An antibody Fv against a bacterial carrier domain-containing protein

The starting design was an antibody Fv set against a largely helical patch of a bacterial carrier domain-containing protein. All structures and binding outcomes here are predictions, with no measurement behind them.

Target sequence: MTEVSNWLLSWFEQRGPVPGTTLEEKLQINYFESGLIDSMGVIELIAGVEDHFDIRFTERHFQERRFSFIGGLSEIIIQILQGEEGTNGVE

Starting design: VH: EVKLVESGGGLVKLGGSLKLSCAASGFTSRYDAISWVRQTPEKRLELVAAIPLLLGITYYPDTVKGLFTISRDNAKNTLYLQMSRLKSEDTALYYCTRIGFTGGRYSGMDYWGQGTSVTVSS VL: DIVLTQSTSSLSASLGDRVTITCRASQDISNYLSWYQQRPDGTVKLLIYYASSLQSGVPSRFSGSGSGTDYSLTITNLEQEDIATYFCQQRYSDEDWTFGGGTKLEIK

Computed backbone of the complex, before any changes:
């Protein structure tokens, strides 16, 4: 959790300030609806995550409500890395 | 190889509608995007719509938002630009382009079609 | 919106020359700038992305440089096929993809 969440926050911080003062506050951000990134930026995020963690998201992952939250996305990434649900991008 | 072939341009009256097509194939990256870029008679270039292949979340600049709609038919490998309530400033050559993805970001329109001409007359 | 200004709209040069085309942004765009060549027949080709990265298949006599608000495209050993209009383009903001007004290069 913490390593994945910190990597995601670093990715967002490189593009602009992330609102909030605590990790908990930042993890609850919906990064798309809040305007932190736009539609093209979402693809760049997905690509960055898939490359860095060597995973591949499935269509089911994209449809999950939590995918649009920094914390929820962290949870999905961790579950893929643990071999639960979705694809293993290590291939 | 990437292939982009536009069609559907023509003469249309002020306030009218027109639907452009782009037959698009040969993409190898799941992160690629396709766009429509127009060139006005004054030779200015403008991006008017974009759609990533991975997710169908569309982009429009404010100048055409609510007037133009980009869509795709994956079964036909075809992209569409539906244009509505056309104005004289929409007269342009409309290019279909691929937006390439390099180094974690969109790098630019690295493939362009030959364009289809739209003329809006009174 | 971020405005890109190509202050020179037309430029004449001789074969074999070194030519520099400039592009100024209305704000710092952190090297998110591309250069395109549009030939007289209307074909468009990406030359440079991220200010200085050479697109695959583009001759090394093309190069890009600059930072912040000021960027340049340099063409060395100018050839007949380099007759074209050159456009800069930025995507610093995720929502704002704008082009410069273009610089037409002619061989005298």
């Amino acid at each position: 959790m913490t390593e994945v969440s910190n990597w995601l926050l670093s990715w967002f911080e490189q593009r602009g300030p992330v609102p909030g003062t605590t990790l908990e506050e930042k993890l609850q951000i919906n990064y798309f609806e809040s305007g932190l990134i736009d539609s093209m930026g979402v693809i760049e995020l997905i690509a960055g995550v898939e490359d860095h963690f060597d995973i591949r998201f499935t269509e089911r992952h994209f449809q999950e409500r939590r995918f649009s939250f920094i914390g929820g996305l962290s949870e999905i990434i961790i579950q893929i890395l643990q071999g639960e649900e979705g694809t293993n991008g290590v291939e | 190889e990437v292939k982009l072939v536009e069609s559907g341009g023509g003469l249309v009256k002020l306030g009218g509608s027109l639907k452009l097509s782009c037959a698009a194939s040969g993409f190898t990256s799941r992160y690629d995007a396709i766009s429509w870029v127009r060139q006005t008679p004054e030779k200015r270039l403008e991006l008017v719509a974009a759609i990533p292949l991975l997710l169908g979340i569309t982009y429009y600049p404010d100048t055409v938002k609510g007037l133009f709609t980009i869509s795709r038919d994956n079964a036909k490998n075809t992209l569409y630009l539906q244009m509505s309530r056309l104005k004289s400033e929409d007269t342009a050559l409309y290019y279909c382009t691929r937006i390439g993805f390099t180094g974690g970001r969109y790098s630019g329109m690295d493939y362009w079609g030959q364009g289809t001409s739209v003329t809006v007359s009174s | 919106d971020i405005v890109l200004t190509q202050s020179t709209s037309s430029l004449s040069a001789s074969l074999g020359d070194r030519v520099t085309i400039t592009c100024r942004a209305s704000q710092d765009i952190s090297n998110y700038l591309s250069w395109y060549q549009q030939r007289p027949d209307g074909t468009v080709k990406l030359l440079i992305y991220y200010a200085s990265s050479l697109q695959s298949g583009v001759p090394s006599r093309f190069s890009g440089s600059g930072s912040g608000t000021d960027y340049s495209l340099t063409i060395t050993n100018l050839e007949q096929e380099d007759i074209a209009t050159y456009f800069c383009q930025q995507r610093y903001s995720d929502e704002d993809w704008t082009f410069g007004g273009g610089t037409k290069l002619e061989i005298k």

Numbering is sequential along each chain, not by an antibody scheme. Binder residues are marked heavy or light, and unmarked residues are the target's.

The Fv lay along the helix bearing M40, I43, E44 and A47. Heavy P52, L54, L55 and Y106 and light W97 covered a hydrophobic patch around M40, I43 and F62. Heavy R105 and light R91 formed salt bridges with E44, while heavy R30 and Y31 engaged E50. This design was the first baseline, the best so far against which a variant was judged.

1. Heavy P52→S was predicted to come out level with the baseline, which was kept. Proline had touched M40 and I43, whereas serine reached only I43, and light D94 picked up a contact with M40. The proline ring therefore seemed dispensable.

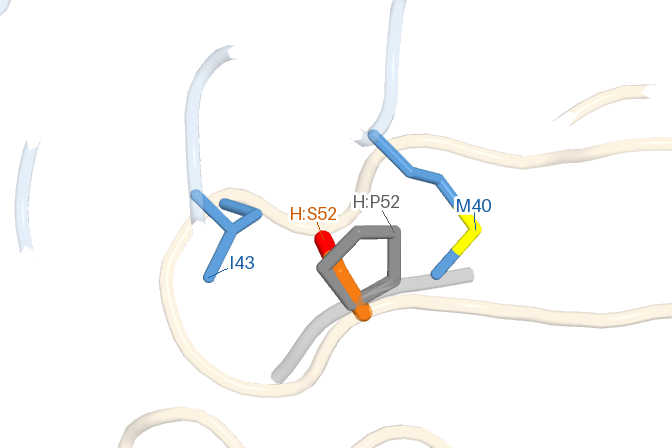
Heavy P52→S beside M40 and I43, with the old side chain gray, the new one orange and target residues blue. Throughout, dashed lines are the polar contacts of just the one model drawn; the description keeps to bonds found in a majority of the models.

2. The computed outcome of heavy R30→L + heavy F101→H + light D94→E was a large loss of binding, and the variant was dropped. Heavy R30 had paired with E50, heavy F101 had rested against E44 and A47, and light D94 had touched D38. The variant could not be placed reliably, so its contacts were unknown. Losing a salt bridge and a hydrophobic ring together may have been too costly.

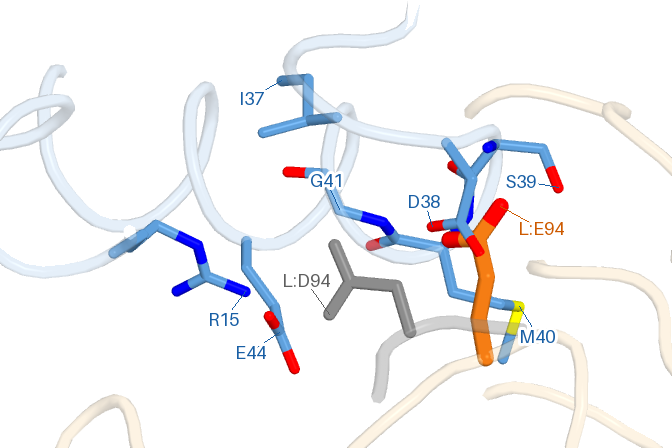
Light D94→E, overlaid on the earlier design's pose, near R15, D38 and E44.

3. Versus the baseline, heavy Y31→H was predicted to bind far worse and was set aside. Tyrosine had lain across I43 and A47 and hydrogen-bonded to E50. No dependable pose emerged with histidine, whose smaller, more polar ring presumably could not fill both roles.

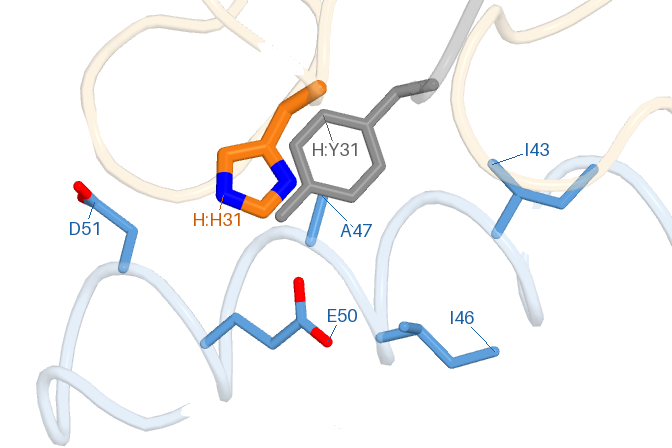
Heavy Y31→H near I43, A47 and E50.

4. Once light S93→L was in the sequence, predicted affinity was higher, and this variant became the baseline. Serine had made no lasting contact, but leucine leaned against R15, probably using the nonpolar stretch of the arginine side chain. Elsewhere, the heavy T58 backbone gained a hydrogen bond to S39, and heavy Y59 met D38 and M40, suggesting that the benefit spread beyond the edited site.

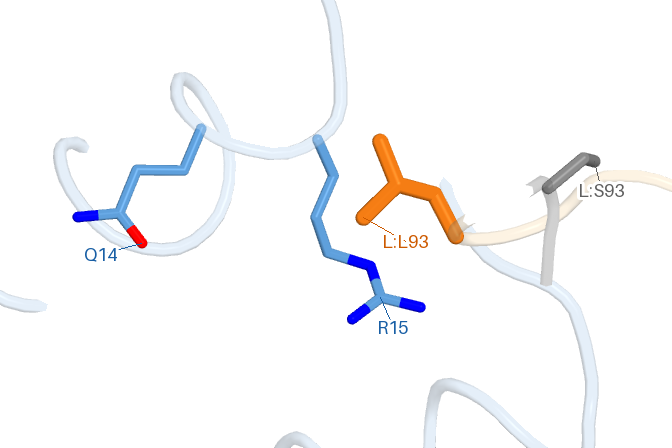
Light S93→L beside Q14 and R15, with the earlier binder overlaid on the variant's pose.

5. Heavy D32→E + light E95→S came out ahead in the prediction, and both edits were carried forward. Heavy position 32 had no persistent target contact before or after, and light S95 only grazed D38, so the contacts did not explain the gain. Removing a negative charge near the acidic D38 may have helped, but neither edit was tried alone.

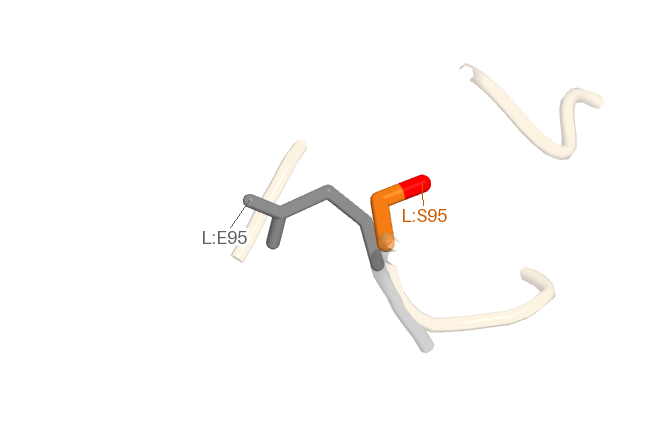
Light E95→S, with no target residue close enough to be drawn.

6. The modelled result of heavy Y106→R + light D94→M was a steep loss of binding, leaving the baseline in place. Arginine formed a salt bridge with E44 and still reached M40, but gave up the tyrosine's contact with I43. Light D94 by now had a salt bridge with R15, which methionine could not make, although it touched I37 and G41. The new ion pair apparently did not repay these losses.

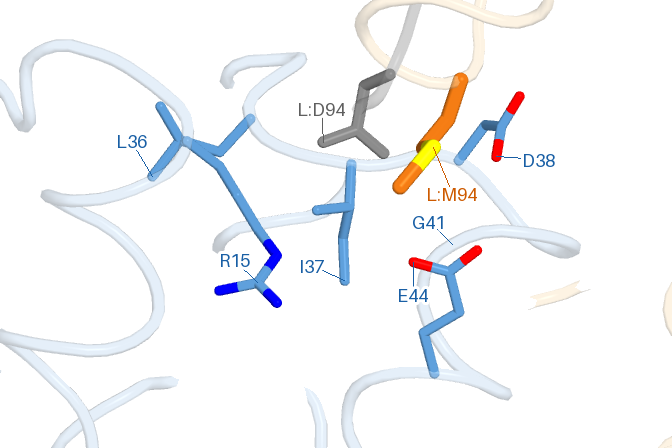
Light D94→M among R15, I37, D38 and G41.

7. Against the baseline, heavy P52→L + heavy G104→H was expected to bind about equally well, and it was not adopted. Leucine kept M40 and exchanged I43 for S39. Where glycine had merely brushed E44, histidine reached A47 and G48 and hydrogen-bonded to D51. Heavy I57 lost V42, however, and heavy T58 lost its bond to S39, so gains and losses may have cancelled.

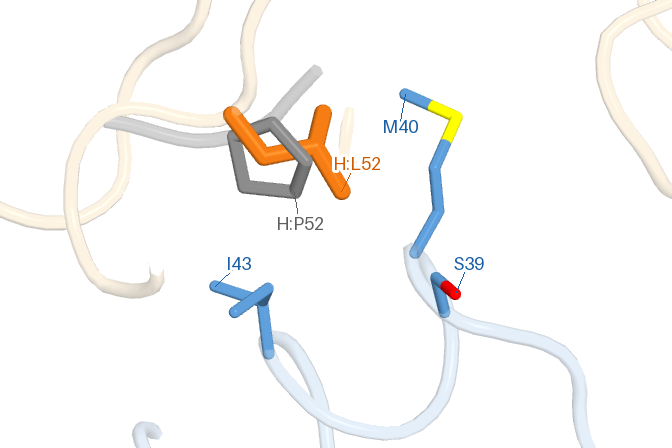
Heavy P52→L beside S39, M40 and I43.

8. With heavy G104→W + light R91→S in place, computed affinity was much lower, and the baseline stood. Tryptophan reached D51, but serine surrendered the salt bridges that light R91 had made with D38 and E44. The pose shifted, and heavy R105 also lost its salt bridge with E44. Loss of charge pairing was a likely cause, though the bulky tryptophan could have contributed.

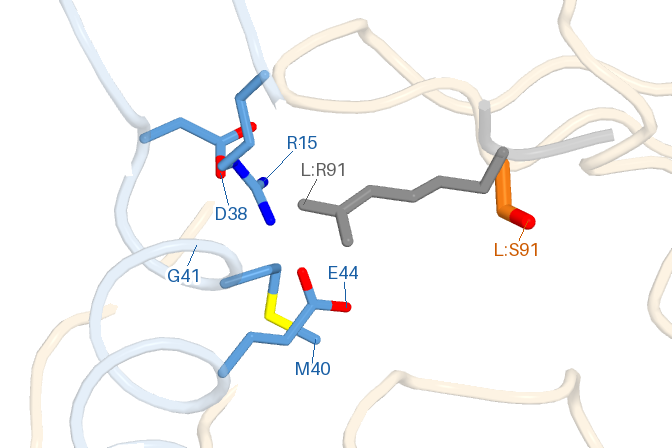
Light R91→S near D38 and E44.

9. Heavy P52→S + heavy I57→L + heavy G104→T was predicted to finish ahead, and all these edits entered the baseline. Serine again kept I43 and released M40. Leucine retained the isoleucine's contacts with S39 and V42 and added I43, while threonine settled against A47, G48 and D51. Since the serine edit had been neutral on its own earlier, fuller coverage of the helix by the other two was a plausible explanation, though neither was isolated.

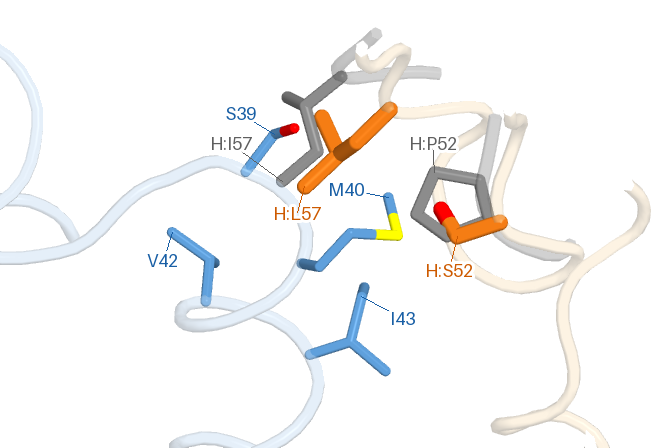
Heavy I57→L + heavy P52→S beside S39, M40, V42 and I43.

10. The predicted outcome of heavy S52→W + heavy L57→P + light L93→F was a large drop in binding, and none of the edits was kept. Tryptophan reached M40 as well as I43, but proline lost V42 and I43, and phenylalanine touched D38 in place of R15. The bond from heavy T58 to S39 and the salt bridge from heavy R105 to E44 also disappeared. A bulky ring and a backbone-restricting proline may have distorted CDR-H2.

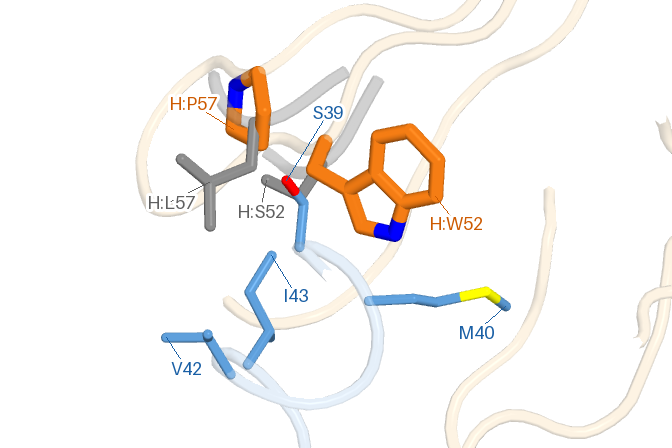
Heavy L57→P + heavy S52→W beside S39, M40, V42 and I43.

11. Relative to the baseline, heavy R30→Y + light L93→S bound worse in the model and was discarded. Tyrosine replaced the salt bridge to E50 with a hydrogen bond and no longer lay against R56. Serine gave up the contact with R15. Because it reversed the favorable edit of variant 4, the reversion could have accounted for the decline, leaving the cost of the tyrosine uncertain.

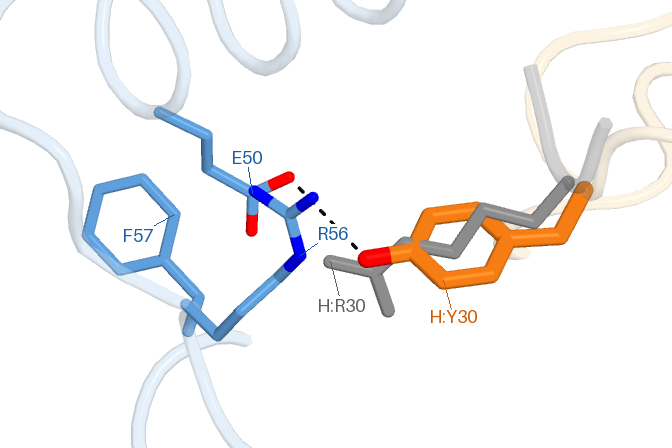
Heavy R30→Y near E50, R56 and F57.

12. Once heavy Y31→R + light D94→Y + light W97→L were introduced, expected affinity fell sharply, so the baseline was retained. Arginine kept I43 and A47 and formed salt bridges with E50 and D51. Tyrosine spread over W11, F12 and R15 but forfeited the salt bridge to R15, and leucine met M40, which tryptophan had only skimmed. Meanwhile heavy L54 lost I43 and I46, and heavy L57 lost I43. The new contacts seemed a poor exchange for the hydrophobic center.

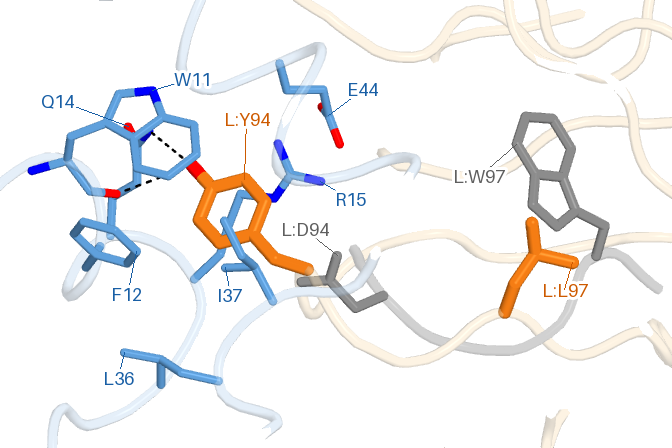
Light D94→Y + light W97→L, with W11, F12, R15 and I37 among the target residues drawn.

13. Heavy L57→I + heavy T104→Y + light D94→E was computed to fall far behind the baseline and was not pursued. Isoleucine lost V42, and tyrosine hydrogen-bonded to D51 but lost G48. Glutamate made hydrogen bonds around S39 and M40 and no longer paired with R15. Keeping the negative charge thus did not preserve the salt bridge, although the decline could not be assigned to one edit.

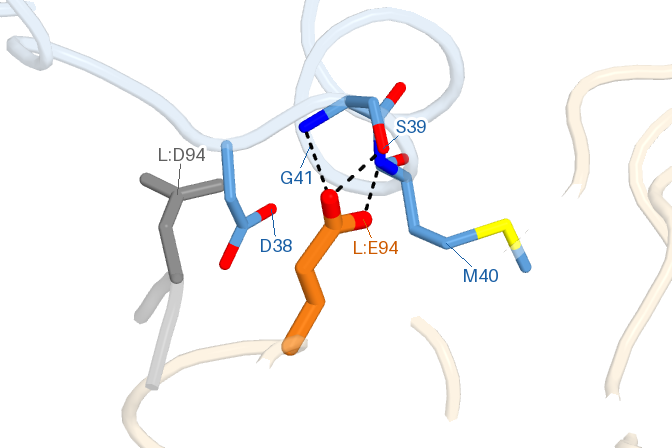
Light D94→E beside D38, S39, M40 and G41, with the earlier binder overlaid on the variant's pose.

14. The outcome predicted for heavy Y31→Q was a large loss of binding, and tyrosine stayed. Glutamine preserved the hydrogen bond to E50 and the contact with A47, but did not reach I43. Heavy L54 and L57 also lost I43, while heavy F101 moved to it from A47. Together with the histidine result, this suggested that polar bonding was insufficient and that the broad tyrosine ring helped seat its neighbors.

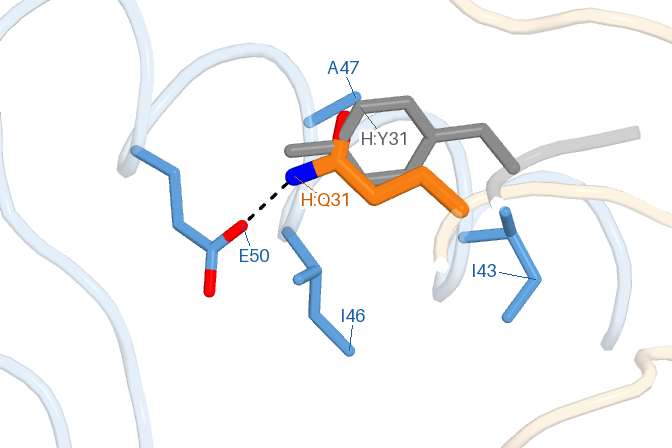
Heavy Y31→Q near I43, I46, A47 and E50.

15. Versus the baseline, heavy L54→S + heavy L57→V + heavy T104→V was modelled to bind much worse and was rejected. Serine abandoned the leucine's contacts with I43, I46 and F62, and heavy V57 fell short of V42. Heavy V104 touched the same residues as threonine, while light D94 lost its salt bridge with R15. Thinning the hydrophobic face of CDR-H2 was the likeliest cause.

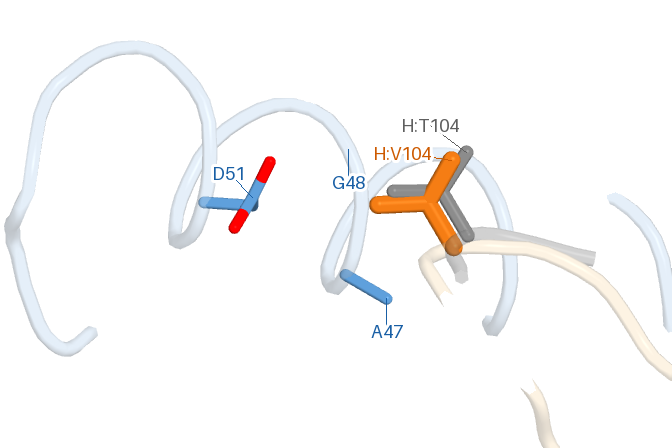
Heavy T104→V beside A47, G48 and D51.

The best design overall was variant 9, carrying heavy D32→E + heavy P52→S + heavy I57→L + heavy G104→T + light S93→L + light E95→S. It was predicted to bind far better than the start, with a confidently modelled interface.

Final design: VH: EVKLVESGGGLVKLGGSLKLSCAASGFTSRYEAISWVRQTPEKRLELVAAISLLLGLTYYPDTVKGLFTISRDNAKNTLYLQMSRLKSEDTALYYCTRIGFTGTRYSGMDYWGQGTSVTVSS VL: DIVLTQSTSSLSASLGDRVTITCRASQDISNYLSWYQQRPDGTVKLLIYYASSLQSGVPSRFSGSGSGTDYSLTITNLEQEDIATYFCQQRYLDSDWTFGGGTKLEIK

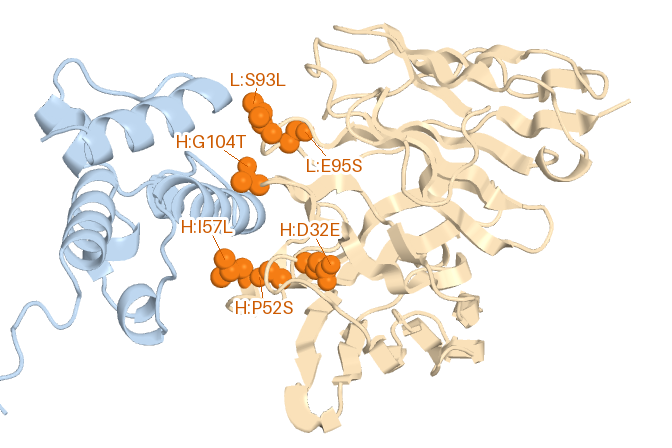
The whole final complex, with the target pale blue, the binder pale orange and side chains that differ from the start as orange spheres.

The predictions favored a hydrophobic center ringed by matched charges. At the center, they favored leucines at heavy 54, 55 and 57 over V42, I43, I46 and F62, with heavy F101 and Y106 along the helix. Tyrosine at heavy 31, spanning I43, A47 and E50, had the clearest support from single edits. A compact threonine suited heavy 104, while heavy 52 tolerated serine or proline.

At the rim, the favored design set arginines at heavy 30, heavy 105 and light 91 against E50, E44 and D38, and met R15 with leucine at light 93 and aspartate at light 94. Every variant replacing that aspartate fared far worse, though always alongside other edits. The predictions argued against smaller polar residues at heavy 31 and, less directly, against shortening the CDR-H2 leucines, placing tryptophan or tyrosine at heavy 104, or trading established hydrophobic contacts and salt bridges for new contacts elsewhere.